Design review of a minibinder against an OsmC family peroxiredoxin

The surface covered by the binder was a mostly helical patch on an OsmC family peroxiredoxin from Chloroflexota. It centred on a helix near the target's C-terminus, where aliphatic side chains lie among polar and positively charged ones, and it extended to a nearby loop.

Target sequence: MAERVIVRQNRAFETEILAADPHDPHAEHLHPVQHIHQLTPYGMLLAGLTACTAIVLHTYAQYHDVALDEVELRARYDRVFAEDCEHCEGIDEYEEQIEEEIVLTGDLTAQERSKLLVISRQCPIHKMLAHGIEVRSYLAEEPAPDEAM

The starting design was a helical minibinder of 92 residues: HRSERERREVRRVADELYRADERLERGEISAAEYDREAMRILENLDLSALPDELFDALADWALIISEPATTAEERRAGIEKYRREFDAVLRQ

Co-folded model of the target and the binder:
Amino acid sequence: MAERVIVRQNRAFETEILAADPHDPHAEHLHPVQHIHQLTPYGMLLAGLTACTAIVLHTYAQYHDVALDEVELRARYDRVFAEDCEHCEGIDEYEEQIEEEIVLTGDLTAQERSKLLVISRQCPIHKMLAHGIEVRSYLAEEPAPDEAM
Amino acid sequence: HRSERERREVRRVADELYRADERLERGEISAAEYDREAMRILENLDLSALPDELFDALADWALIISEPATTAEERRAGIEKYRREFDAVLRQ
Repeated sequence: MAERVIVRQNRAFETEILAADPHDPHAEHLHPVQHIHQLTPYGMLLAGLTACTAIVLHTYAQYHDVALDEVELRARYDRVFAEDCEHCEGIDEYEEQIEEEIVLTGDLTAQERSKLLVISRQCPIHKMLAHGIEVRSYLAEEPAPDEAM
Repeated sequence: HRSERERREVRRVADELYRADERLERGEISAAEYDREAMRILENLDLSALPDELFDALADWALIISEPATTAEERRAGIEKYRREFDAVLRQ
């Protein structure tokens, strides 16, 4: 089952997230996400990844005076089976993959657009997913105070 | 003049890319495998060390290998172009 998220971010880092309604079996249309429970767990992952990519792109562009106005990232999570899986060695093997489509809006040269593509792959969350990360879980005694929020 | 750190990064990147280029030429990997390997190498660039003109050359190369319709001739021409830029720096 493919999960899809779209993130749009302008140069002020104002961010919009769109995702399919997780309770709609015909989730062909993406809707603005206003609350986290409107995302599936994979949707939350994709939103985090794409937002990270958008921030890295805008940060790079601002530091190097590249005229990037807006970034739209379209991410999907999918499983790829042996016929389309270049790392799979057996017919019943699959790999998980995320595709991230990047739309760049601004007064950009072709070279600047290509530099931004390279920079998008330098996002820390991209690297974390590529290499894996240790997650340790344990119980806490108390909830966080409301005033910290 | 270029620092030792810059020369080290240029040589590291050239060693990795040129090796991938040779494997493609010898038919040891497919064009798709090569494009993925080349993009993986670009993922690991140390942009604080790499000279700007070489990042420019690699950005042009990334544009070529990211196109789905890239032909073998276009890939070969792109490889010759970026290698010319790297070779020029390595000769210094």

All structures and binding outcomes described here were predicted by computation, and none was measured.

At the start, the binder's second helix laid Met39 against target Leu117 and Arg121, and Leu42 against target Val118, while its Arg36 and Glu43 formed salt bridges with target Glu86 and Arg121, respectively. From the third helix, Phe55, Asp56, Ala59, Asp60 and Leu63 covered target Gln111, Ser114, Lys115 and Val118. Each variant was made by editing the best binder so far, called the baseline, and was compared with it.

Following L63Y, in the third helix, the target was predicted to be bound about as well as by the baseline. Binder Leu63 had made a backbone hydrogen bond with target Ser114, whereas tyrosine only grazed that residue. The larger ring apparently found nothing useful to add, and leucine stayed.

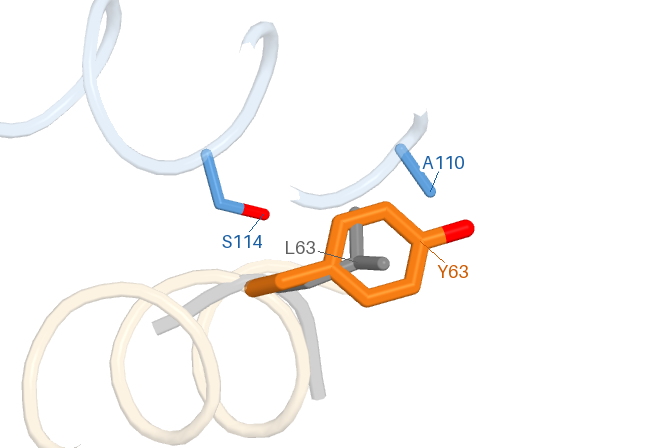
L63Y beside target Ala110 and Ser114, with the old side chain in gray, the new one in orange and target residues in blue. Throughout, dashed lines are the polar contacts of just the one model drawn; the description keeps to bonds found in a majority of the models.

In this binder, E33D, L42V and L47K together sharply reduced predicted binding. Binder Glu33 had sat near the like charge of target Glu86, Leu42 had contacted target Val118 and Gln122, and the loop residue Leu47 had brushed target Ile119 and Gln122. The variant could not be placed reliably on the target and was dropped. A shorter side chain at 42 or a charge at 47 could have disturbed nonpolar packing, but the effects were not separable.

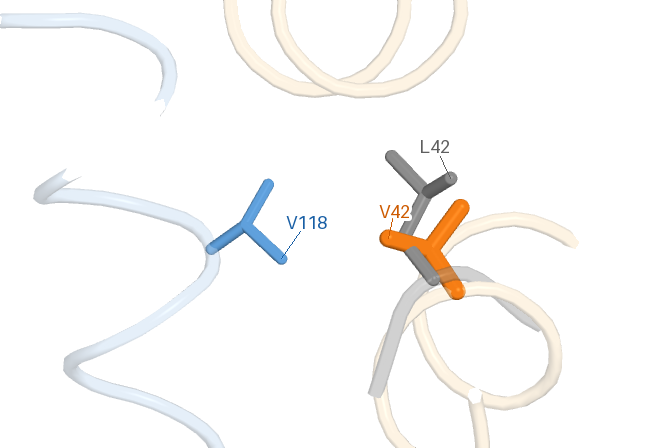
L42V with target Val118.

Predicted binding after A20V was on par with that of the baseline. Position 20 lay in the binder's first helix, where neither alanine nor valine made a lasting contact with the target, which probably explains the indifference. The edit was not kept.

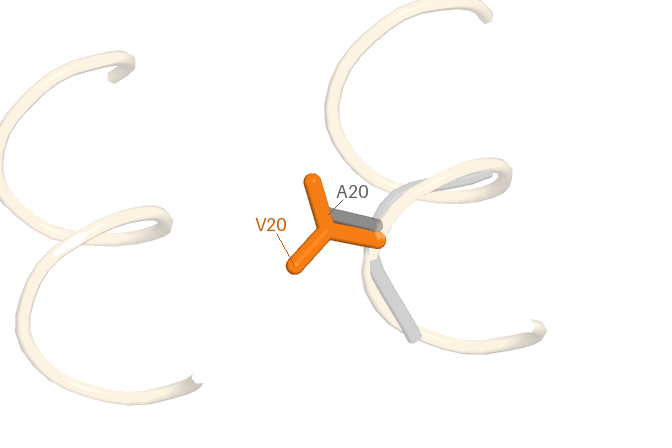
A20V, with no target residue near enough to be drawn.

Following L47E, the target was predicted to be bound far worse than by the baseline. Although binder Leu47 had made only light contact with target Ile119 and Gln122, glutamate there left no dependable model of the complex. So slight a contact hardly explains so large a loss, though a charge beside the nonpolar isoleucine may have been costly to strip of water. Leucine was retained.

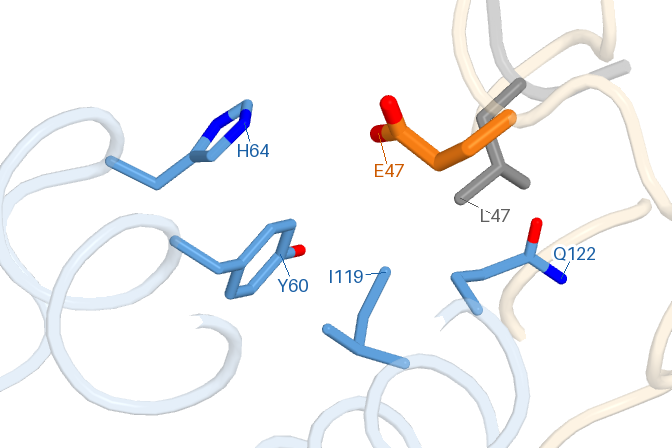
L47E with target Tyr60, His64, Ile119 and Gln122.

The third-helix edit A62V boosted predicted binding. Binder Ala62 had scarcely reached target Ser114 and Val118, whereas valine rested against Ser114. Nearby, binder Leu63 gained packing against target Ala110, while binder Ala59 lost its packing against Ser114. Valine's two extra methyl groups plausibly filled a small gap between the helices, and A62V entered the baseline.

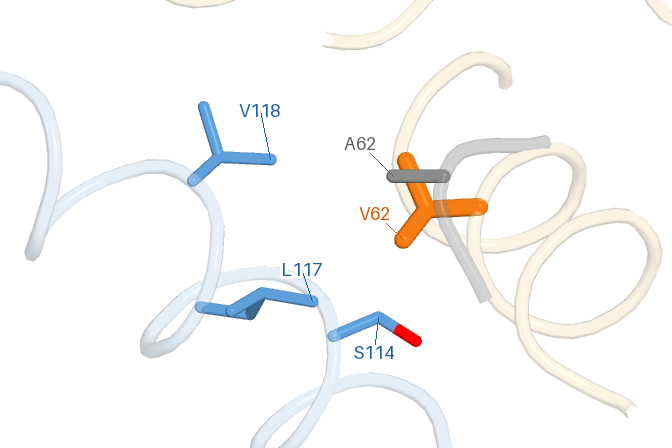
A62V with target Ser114, Leu117 and Val118.

Modelled binding after D56L was far worse than that of the baseline. From the third helix, binder Asp56 had lain against target Gln111 and formed a salt bridge with target Lys115. With leucine, no trustworthy bound arrangement emerged. Leucine branches much as aspartate does but has no charge, so the loss of the ion pair in this polar setting was the likely cause. The edit was rejected.

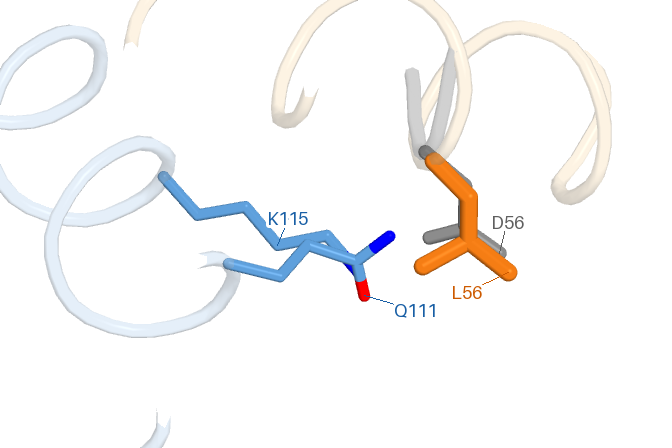
D56L with target Gln111 and Lys115, the variant laid onto the earlier design's pose.

With L42M, in the second helix, the target was expected to be bound about as well as by the baseline. In that baseline, binder Leu42 only skimmed target Val118 and Gln122. Methionine settled against Val118, but binder Phe55 lost its packing against target Ile119. One nonpolar contact seemed to have been traded for another, and Leu42 remained.

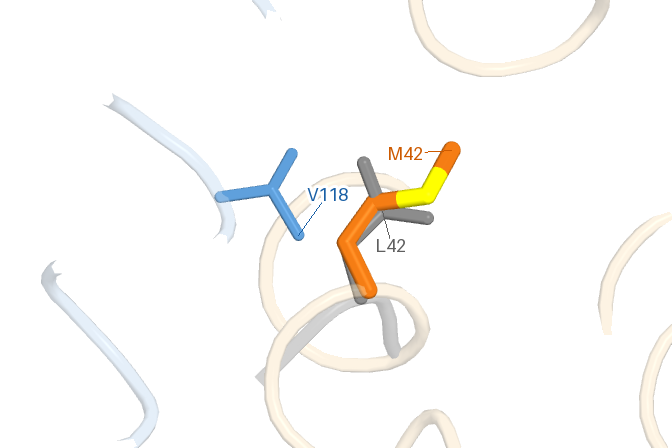
L42M with target Val118.

The combination of L42A, F55H and L63F greatly reduced computed binding. Binder Phe55 had pressed against target Lys115, Val118 and Ile119, Leu63 had covered target Ala110 and Ser114, and Leu42 had lightly met target Val118 and Gln122. The variant had no well-defined position on the target and was discarded. Putting a smaller, more polar ring on the hydrophobic patch at position 55 was a plausible cause, although either accompanying edit could have contributed.

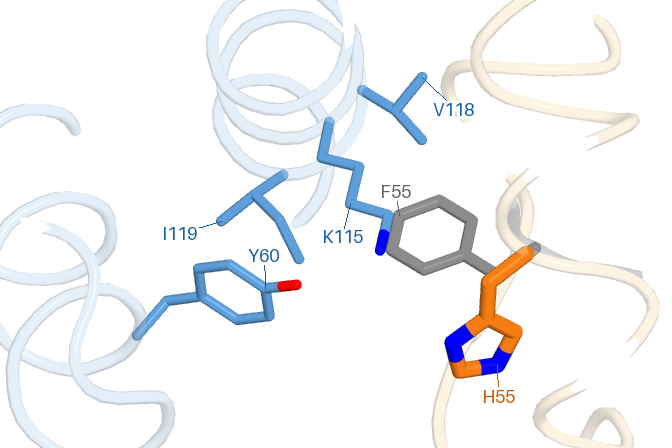
F55H with target Tyr60, Lys115, Val118 and Ile119, the variant laid onto the earlier design's pose.

Predicted binding after E43Q, in the second helix, was better than that of the baseline. By this stage binder Glu43 no longer showed its original salt bridge. It lay against target Arg121 and His126, with a hydrogen bond to His126 and a backbone hydrogen bond with target Gln122. Glutamine gave up the His126 contacts, kept the others and added a hydrogen bond to the backbone of Arg121. An amide can donate a hydrogen bond to a backbone carbonyl, which a carboxylate cannot, and this may explain the gain. E43Q joined A62V in the baseline.

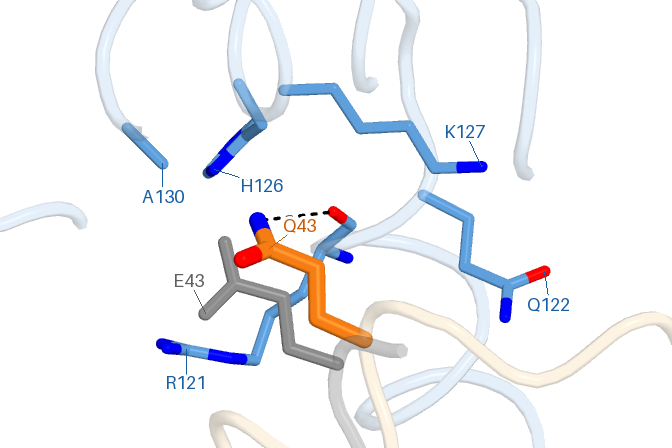
E43Q with target Arg121, Gln122, His126, Lys127 and Ala130.

Following L47V, F55W and L63H together, the target was predicted to be bound better than by the baseline. Binder Trp55 preserved phenylalanine's packing against target Lys115, Val118 and Ile119, and replaced its packing against target Tyr60 with a hydrogen bond. Binder Val47 only brushed target Ile119 and Gln122, where leucine had by then been resting on Ile119. Binder His63 exchanged leucine's packing against target Ala110 and Ser114 for a backbone hydrogen bond with Ser114.

Elsewhere, binder Val62 regained packing against Ser114, while binder Asp56 and Ala59 lost backbone hydrogen bonds with target Gln111 and Ser114, respectively. Tryptophan offers both a broad nonpolar face and a ring NH, which would suit this patch, but the variant did not isolate its contribution. All three edits were kept.

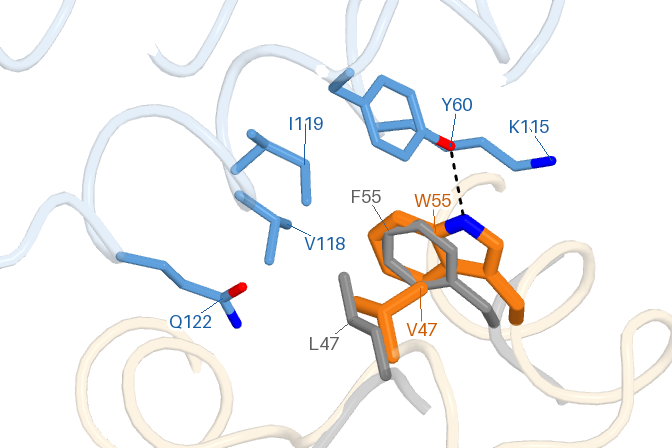
F55W and L47V with target Tyr60, Lys115, Val118, Ile119 and Gln122.

In this binder, L42M, Q43L and L45M together reduced predicted binding severely. Binder Leu42 had packed against target Val118, Gln43 had bonded to the backbone of target Arg121, and both Leu42 and the loop residue Leu45 had made backbone hydrogen bonds with target Gln122. No reliable complex was obtained for the variant. Since L42M had been neutral in an earlier baseline, suspicion fell more on the loss of the amide at 43, though L45M or the combination could also have been responsible. None was adopted.

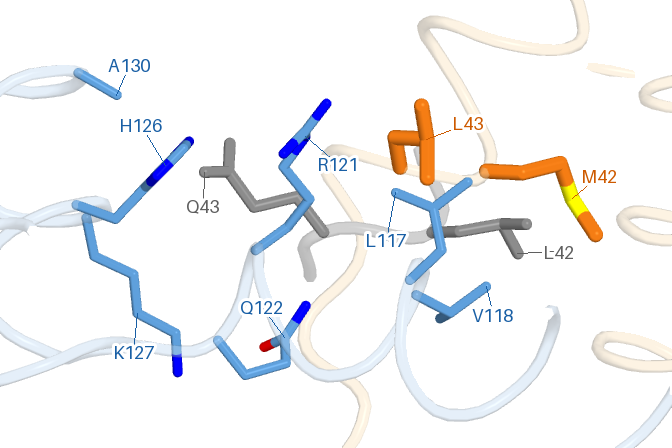
Q43L and L42M with target Leu117, Val118, Arg121, Gln122 and their neighbours.

Computed binding after M39A, L45A and D56K was far worse than that of the baseline. Binder Met39 had spanned target Leu117, Val118 and Arg121, Leu45 had made its backbone bond with target Gln122, and Asp56 had paired with target Lys115. The variant's placement was too uncertain to yield contacts. The alanines removed nonpolar bulk, and lysine would have faced a like charge, so several causes were possible. The baseline stood.

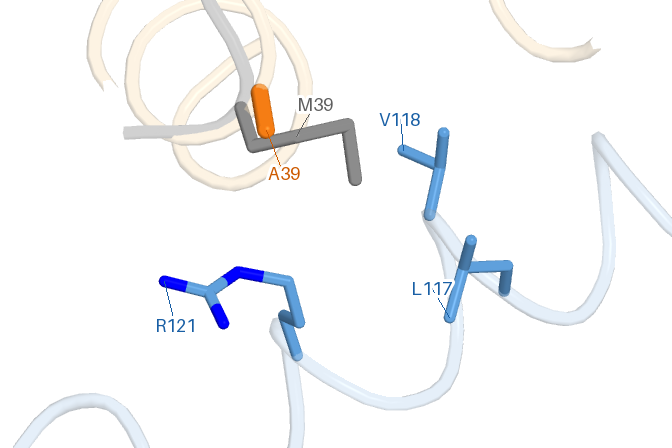
M39A with target Leu117, Val118 and Arg121, the variant laid onto the earlier design's pose.

Following A59K, in the third helix, the target was predicted to be bound far less well than by the baseline. Binder Ala59 had been tucked against target Lys115, but lysine lay against target Ala110 instead, and the binder shifted. Binder Gln43 picked up a backbone hydrogen bond with target Lys127, and Val47 gained packing against target Lys115 and Ile119. However, binder Met39 lost its packing against target Leu117, and Trp55 lost both its bond to target Tyr60 and its packing against Ile119. The long, charged side chain probably could not fit where alanine had, and the edit was dropped.

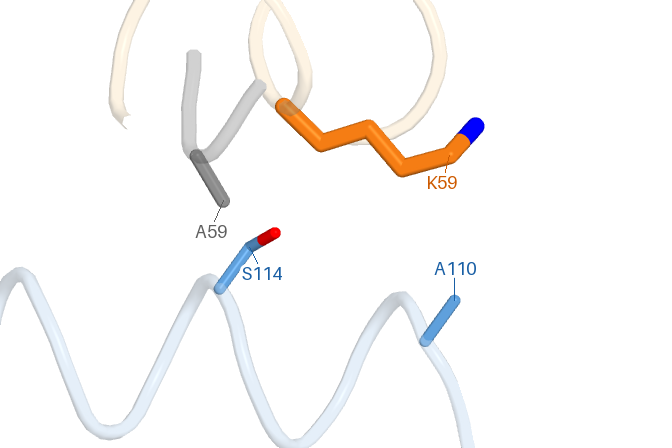
A59K with target Ala110 and Ser114, the old binder laid onto the new pose.

At the same position, A59H strongly reduced modelled binding. Histidine formed a hydrogen bond with target Ser114 in place of alanine's contact with target Lys115, and the binder again moved. Binder Glu33 met target His87 and Val47 gained the same packing as with lysine, but Met39 and Trp55 suffered the same losses. Such similar damage from two different side chains pointed to size as the problem. Ala59 was retained.

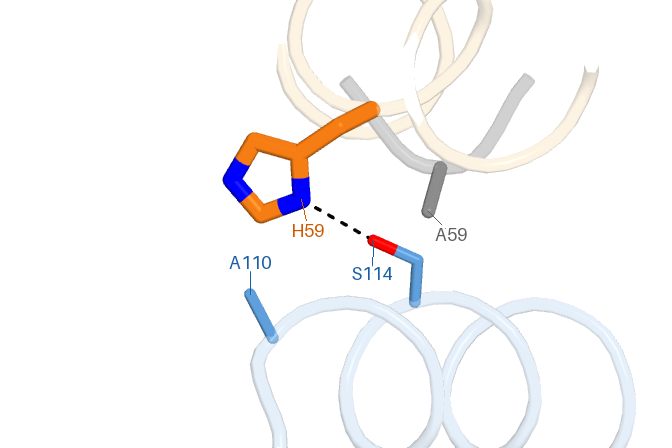
A59H with target Ala110 and Ser114, the old binder laid onto the new pose.

Predicted binding after H63L, which restored the original residue, was on par with that of the baseline. Leucine packed against target Ala110 and Ser114 in place of histidine's backbone hydrogen bond, and binder Ala59 recovered its own backbone bond with Ser114. This suggested that the earlier three-edit gain had come from F55W, L47V or both. His63 stayed.

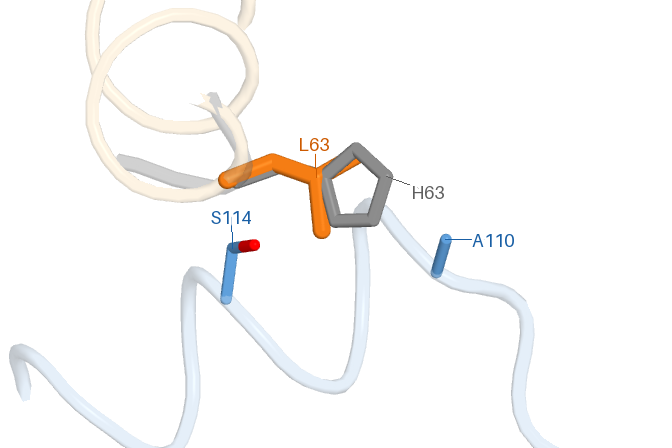
H63L with target Ala110 and Ser114.

The best design overall carried E43Q, L47V, F55W, A62V and L63H. It was predicted to bind far better than the starting design, and its interface was modelled with confidence.

Final sequence: HRSERERREVRRVADELYRADERLERGEISAAEYDREAMRILQNLDVSALPDELWDALADWVHIISEPATTAEERRAGIEKYRREFDAVLRQ

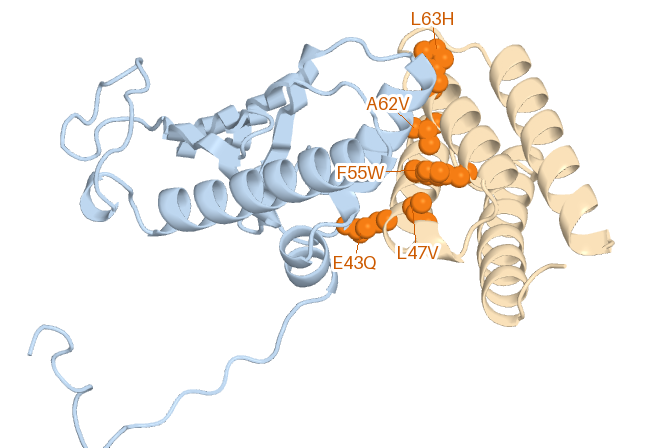
The whole final complex, with the target in pale blue, the binder in pale orange and the side chains that differ from the start as orange spheres.

Taken together, the predictions favored nonpolar cover over target Leu117, Val118 and Ile119, with matched polar groups on either side. The cover came from binder Met39, leucine or methionine at 42, a large aromatic at 55 and valine at 62, with Trp55 also bonding to target Tyr60. On one side, the favored residue was glutamine at 43, facing the backbone of target Arg121. On the other it was aspartate at 56, facing target Lys115. Binder Arg36 and Asp60 contacted target Glu86 and Gln111, but were never varied.

The predictions also favored keeping position 59 as small as alanine and position 47 uncharged and aliphatic, while position 63 tolerated leucine, tyrosine or histidine. The clearest things to avoid were bulk at 59, a negative charge at 47 and loss of the acid at 56. Smaller residues at 39, 42, 45 or 55, leucine at 43 and lysine at 47 fared poorly too, but were tried only alongside other edits, so the case against each was weaker.